# Substitutions in a minibinder against a Planococcus acyl-CoA thioesterase

The binder covered an exposed strand edge on the Planococcus acyl-CoA thioesterase, the helices beside it and several loops. This surface mixed aromatic patches with charged side chains.

Target sequence: MFISQPFDEFLEVRYERITDTSVKVTLPIKPIFTASSGFIRGGIISTLADAALRNAISPDEHGRPKVAAVDVNVTFLKKSKSTTLIARAFAVKEGANLTHADCIIHDEHDQVIAKAKAILFNH

The starting minibinder had 63 residues: MLSREEWDAIFDEFDGMLGLAPYNLSDDEDDDDVINVRWVHDPEGEGAFDRLVELIEEARRQQ

Structure prediction before any mutation:
């Protein structure tokens, strides 16, 4: 089960649960996701990171989210013209009130283009 | 369906709210400069992502 937002549905991301605390999100790149240069827009990459971090923690048995993202930080490492981006997000620490999660975004050639981290509030 | 120019305008506004114009304007994929952005999800629903959804939904109603 996954927590989708309207923009995730627009992007047509594909979610894959890896563990209860890790997720893989795949984004096929459409032409409208690129700037005039042909490089993938930073906002699109940011939205992919947000979707992956939101889904790093598996929802409860009723499909309700166990966490809410509070603070997200993305570092852009490399520009890409690739046709697919893959985000892998995972919990690093689950505290009593806060969960810390990381995310790595790479292209289909395994080049890392961005990394992200989030502070998630535990419900 | 929206034209490419209409989509560019929507994404330019969204990218601008995140501070990503410098990232998008660069054409060097091996640039040594690292760009970092941070956002906080606003419980009042006034953040960049809420604005993006609003723009897309408004555009869909005009099709």
């Amino acid at each position: 089960m996954f927590i989708s937002q309207p923009f995730d549905e627009f992007l047509e991301v594909r979610y894959e649960r890896i563990t209860d605390t890790s997720v893989k999100v795949t984004l096929p790149i459409k032409p409208i996701f690129t700037a005039s240069s042909g490089f993938i827009r930073g906002g699109i990459i940011s939205t992919l990171a947000d979707a992956a971090l939101r889904n790093a923690i598996s929802p409860d048995e009723h499909g309700r989210p166990k966490v809410a993202a509070v603070d997200v930080n993305v570092t852009f490492l490399k520009k890409s013209k690739s046709t697919t981006l893959i985000a892998r997000a995972f919990a690093v620490k689950e505290g009593a009130n806060l969960t810390h999660a990381d995310c790595i975004i790479h292209d289909e050639h395994d080049q890392v283009i961005a990394k992200a981290k989030a502070i998630l509030f535990n419900h | 369906m929206l034209s490419r120019e209409e989509w560019d305008a929507i994404f330019d506004e969204f990218d601008g709210m995140l501070g990503l114009a410098p990232y998008n304007l660069s054409d060097d994929e091996d640039d040594d400069d690292v760009i970092n952005v941070r956002w906080v999800h606003d419980p009042e629903g006034e953040g960049a992502f809420d604005r993006l959804v609003e723009l897309i939904e408004e555009a869909r109603r005009q099709q």

All structures and binding changes here were computed, and none was measured in the lab. Each candidate was built on the working design, the best so far, and compared with it. Substitutions always refer to the binder.

## R to Y at position 4, F to M at position 11

These substitutions left predicted binding about as it was. In the binder's first helix, Y4 lost arginine's hydrogen bonds to the backbone of target P31 and T34. M11 still touched target R41 and I44, but no longer F7 or F10. The contacts did not explain this tolerance, and neither substitution was kept.

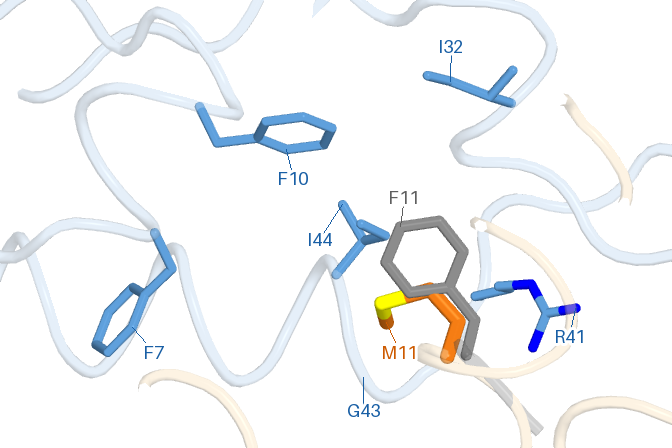
F to M at position 11 near target F7, F10, R41 and I44, with the old side chain gray, the new one orange and target residues blue. Dashes in these pictures mark polar contacts in a single prediction; the text goes by what most predictions agree on, which may be fewer bonds.

## I to V at position 35, R to Y at position 60

The modelled hold on the target hardly changed, so the working design stayed. On the binder's strand, V35 preserved both the backbone hydrogen bond and the packing with target F76. Position 60 went from grazing target F10 to making no consistent contact.

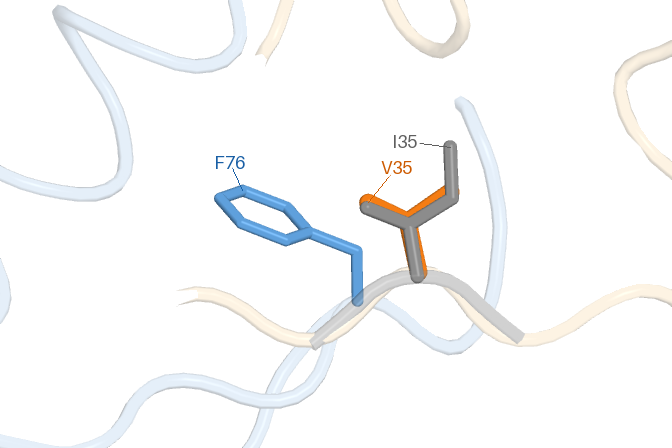
I to V at position 35 beside target F76.

## D to E at position 15

Predicted binding improved, and E15 was carried forward. This first-helix residue kept its salt bridge to target R41 and its hydrogen bond to the G43 backbone, and now packed against both. Glutamate's extra methylene probably added contact without sacrificing the charge.

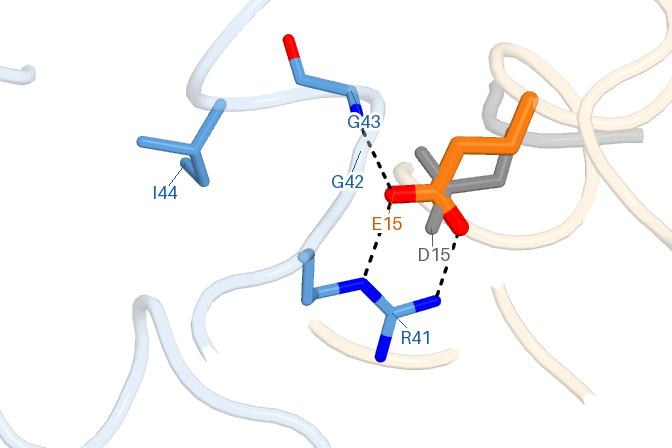
D to E at position 15 beside target R41 and G43.

## N to T at position 36, L to V at position 52

Computed affinity rose, and both substitutions were kept. T36 retained the hydrogen bond to target T75 but lost those to N73 and V74, while V52, in the third helix, still met target F7. Threonine's branched side chain suits strands, which may have helped, though neither change was tested alone.

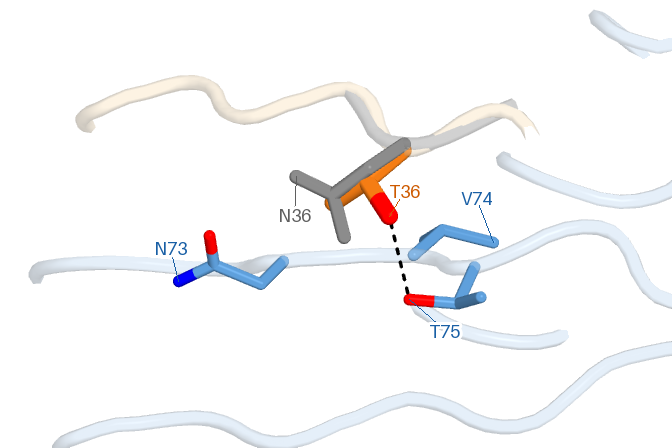
N to T at position 36 beside target N73, V74 and T75.

## H to E at position 41, V to I at position 52

This pair reduced predicted binding and was dropped. Just past the binder's strand, E41 kept the backbone pairing with target V70 but lacked histidine's hydrogen bond to D50. An acid near that aspartate was plausibly unfavorable. I52 touched target F7 as valine had.

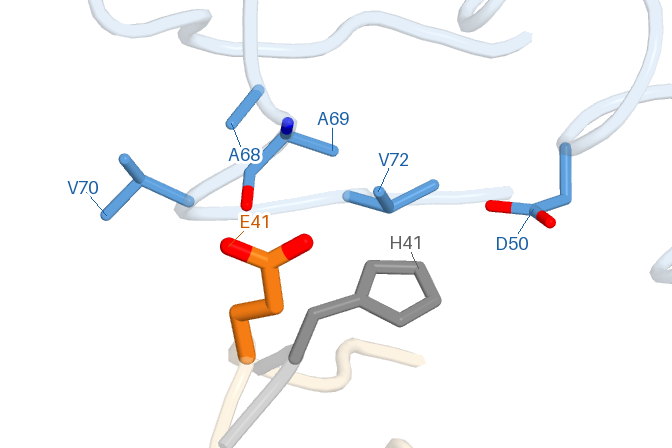
H to E at position 41 near target D50, A69 and V70.

## D to E at position 31, V to Y at position 37

The modelled grip loosened, and the candidate was set aside. Loop residue E31 made a new contact with target K78, and Y37 kept valine's contacts with target V74 and F76. Binder W39 lost its hydrogen bond to target D50, but the contacts offered no clear cause.

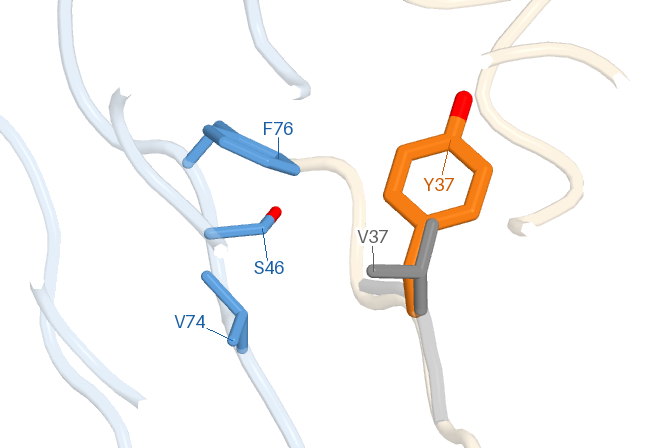
V to Y at position 37 near target S46, V74 and F76.

## I to V at position 35, H to F at position 41

This candidate was predicted to bind worse and was dropped. V35 stayed paired with target F76. F41 lay against target A69 and V72 but could not hydrogen-bond to D50, and binder W39 also lost hold of that aspartate. Since V35 had been tolerated earlier, F41 was the likelier cause.

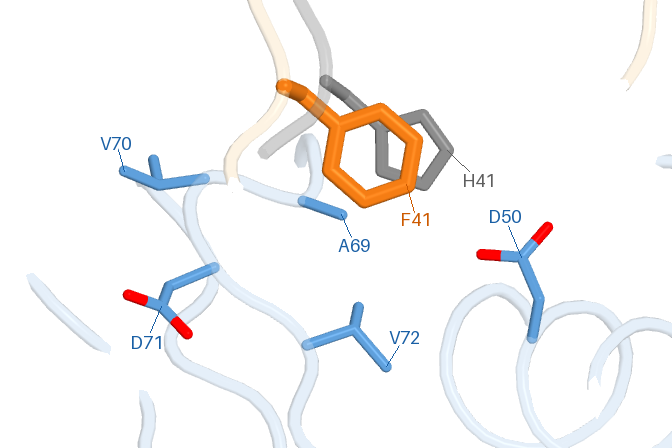
H to F at position 41 near target D50, A69 and V72.

## F to K at position 49

Predicted affinity fell sharply, so F49 stayed. Its ring, on the third helix, had rested against target T47 and D50. Lysine formed salt bridges with target D8 and D50, but sat near the likewise positive R54, and binder H41 lost its backbone bond to target V70. The new charge pairs apparently could not replace aromatic packing.

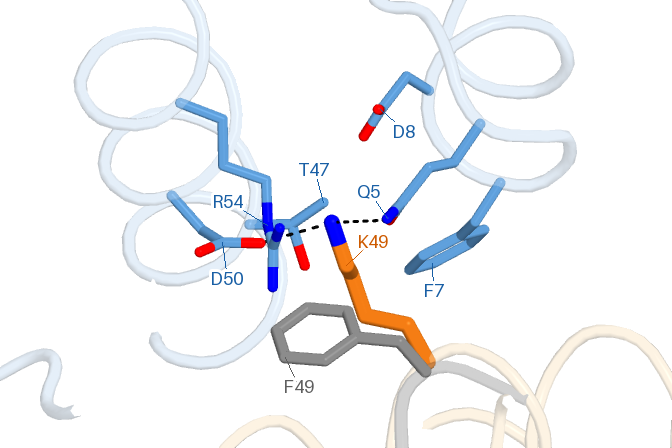
F to K at position 49 near target D8, T47, D50 and R54.

## E to M at position 29, H to N at position 41

These substitutions boosted predicted binding and joined the working design. In the loop before the binder's strand, glutamate had only brushed target F39, whereas methionine lay along F76, L77, K78 and K79. N41 kept the hydrogen bond to target D50 and added one to the A69 backbone. Either or both could have helped.

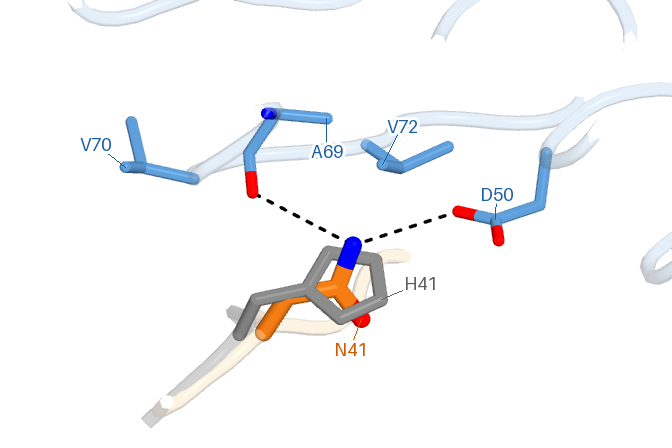
H to N at position 41 beside target D50, A69 and V70.

## V to A at position 37, W to F at position 39

The computed hold weakened, and neither substitution was kept. Both smaller strand residues retained their partners, with F39 still against target S46, D50, V72 and V74. However, binder Y23 came away from target G42, F76 and K79.

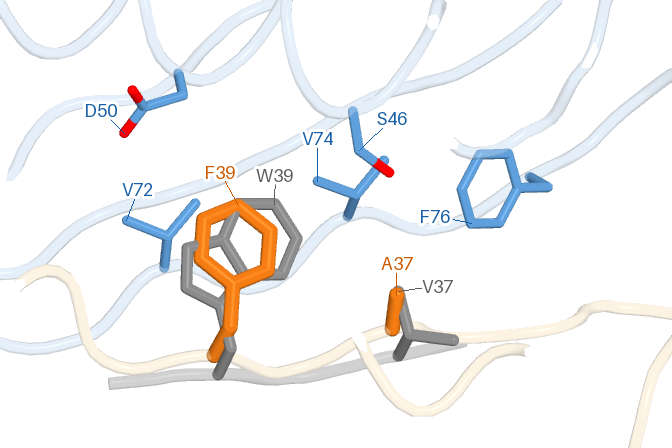
V to A at position 37 and W to F at position 39 near target S46, D50, V74 and F76.

## V to A at position 37

On its own, this also gave worse predicted binding and was dropped. A37 still contacted target V74 and F76, yet binder Y23 lost the same contacts. Valine's bulk may have supported the packing around target F76, though the earlier tyrosine suggested that more bulk was not automatically better.

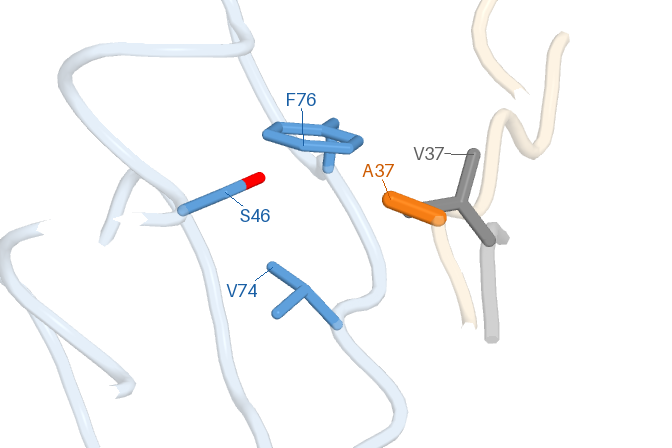
V to A at position 37 near target V74 and F76.

## V to A at position 37, R to S at position 38

Modelled affinity declined, leaving the working design unchanged. S38 traded a salt bridge with target D71 for a hydrogen bond to the V72 backbone, and binder Y23 again lost contacts. Because A37 was unfavorable alone, serine's effect remained unclear.

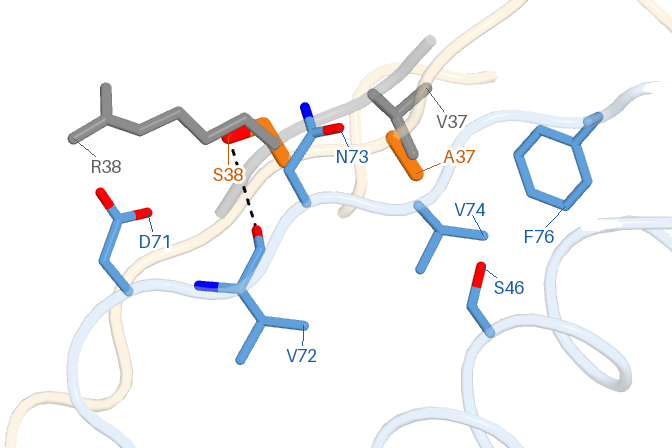
V to A at position 37 and R to S at position 38 near target D71, V72 and F76.

## M to S at position 29, I to Y at position 35

The pair lowered predicted binding and was discarded. Y35 preserved isoleucine's contacts with target F76, while S29 only skimmed K79. Losing methionine's broad contact was a plausible, though not isolated, cause.

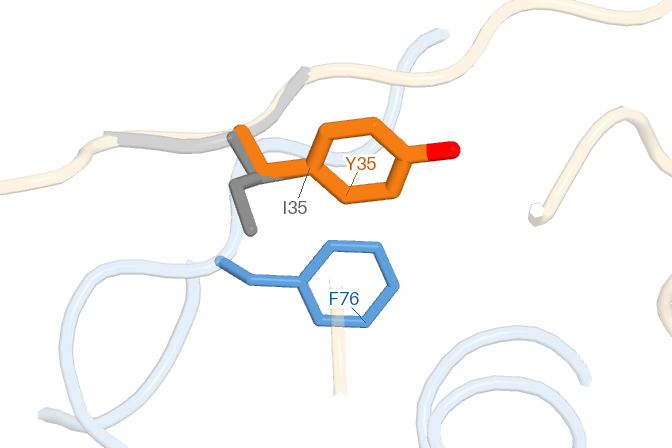
I to Y at position 35 beside target F76.

## R to Q at position 4, L to M at position 18

The predicted grip slackened, so neither was kept. Q4 lost arginine's hydrogen bonds to the backbone of target P31, T34 and A35, while M18 made fuller contact with target S46. Binder Y23 also lost contacts. Removing R4 had been tolerated in the first candidate, so blame was uncertain.

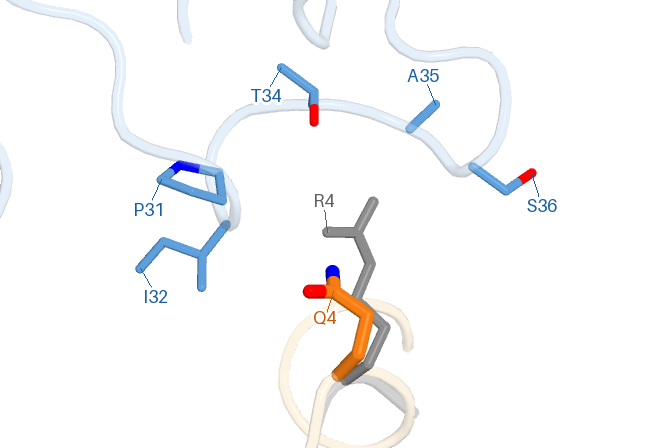
R to Q at position 4 near target P31, T34 and A35.

## V to M at position 53

The candidate was predicted to bind about equally well, and V53 stayed. From the third helix, methionine kept contact with target P6 and F7 and also reached F10. This greasy patch seemed to accept a longer nonpolar chain without rewarding it.

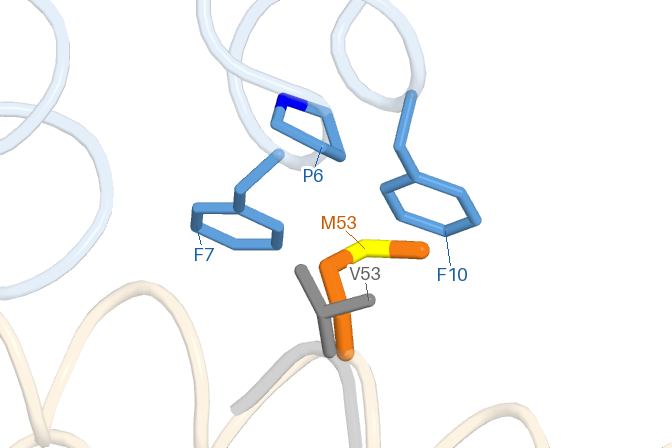
V to M at position 53 near target P6, F7 and F10.

## I to F at position 56

Computed affinity dropped steeply, and I56 stayed. Isoleucine, also on the third helix, had touched target F7 and F10, but phenylalanine met only F10. Binder F14 lost target F7 too, suggesting that the rigid ring disturbed the surrounding fit.

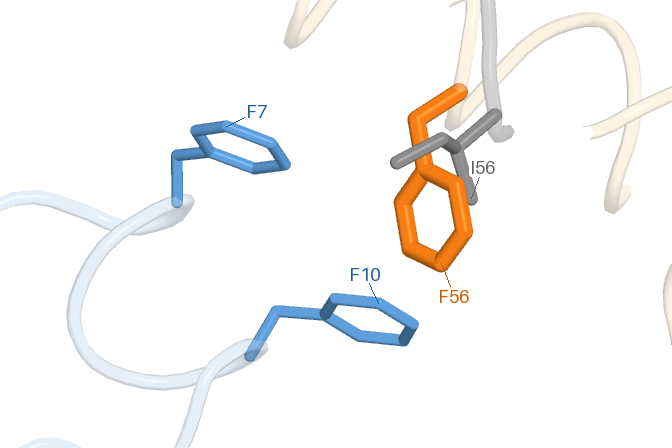
I to F at position 56 beside target F7 and F10.

## D to I at position 12, R to L at position 38

These substitutions greatly reduced predicted binding and were dropped. D12 and R38 had formed salt bridges with target R41 and D71, respectively, which nonpolar side chains cannot do. No reliable bound arrangement emerged, so the new contacts and each substitution's share were unknown.

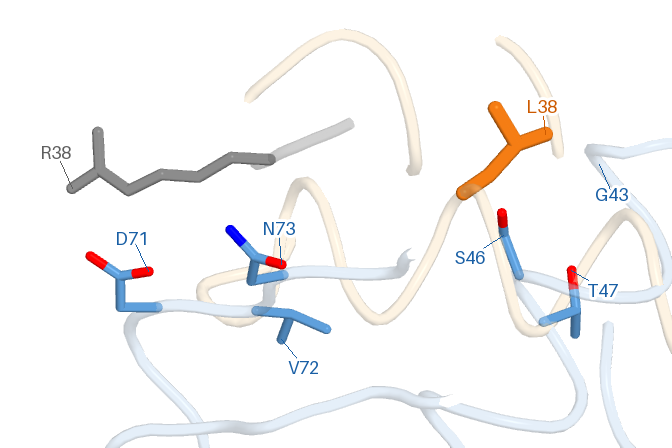
R to L at position 38, overlaid on the earlier design's pose, near target D71, V72 and N73.

## M to T at position 29

The modelled hold loosened, and M29 stayed. Threonine made no lasting target contact where methionine had spanned target F76 through K79. Like the serine result, this suggested that the position needed a long, nonpolar side chain.

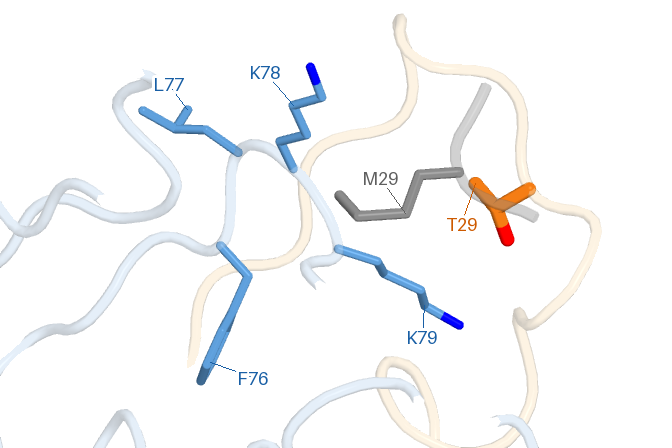
M to T at position 29 near target F76, L77, K78 and K79.

## V to R at position 53

Predicted binding was far worse, so V53 stayed. Arginine touched target P6 but lost F7, and other contacts slipped across the interface. Since methionine had been tolerated, charge on this nonpolar patch was a likelier problem than length alone.

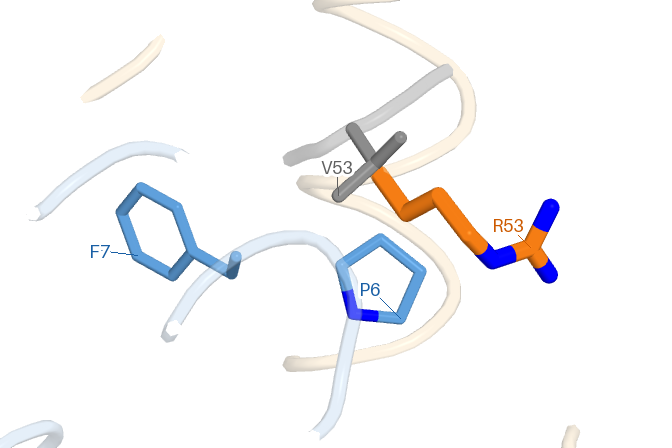
V to R at position 53 beside target P6 and F7.

## What this target wants from a binder

The best design carried E15, M29, T36, N41 and V52. It was predicted to bind far better than the start, with a confidently modelled interface.

Final sequence: MLSREEWDAIFDEFEGMLGLAPYNLSDDMDDDDVITVRWVNDPEGEGAFDRVVELIEEARRQQ

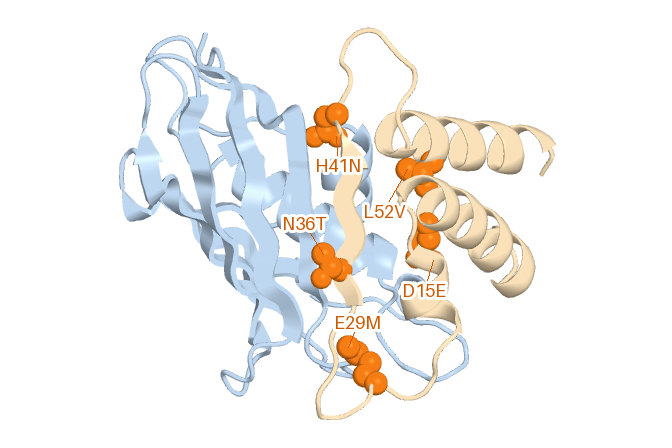
The final complex, with the target pale blue, the binder pale orange and side chains that differ from the start as orange spheres.

The predictions favored a binder strand paired with target V72 through F76, carrying valine at position 37 rather than alanine. Around target F76 and the following loop, they favored a long nonpolar residue at binder position 29, with Y23 nearby. Target R41 was met by binder D8, D12 and E15, and target D71 by R38. Beside target D50, the favored designs had a hydrogen-bond donor at binder position 41, along with aromatic W39 and F49. The target's P6, F7 and F10 patch suited aliphatic residues at binder positions 52, 53 and 56.

The largest predicted losses argued against a positive charge at binder position 49 or 53, phenylalanine at 56, and removing the salt bridges at 12 and 38 together.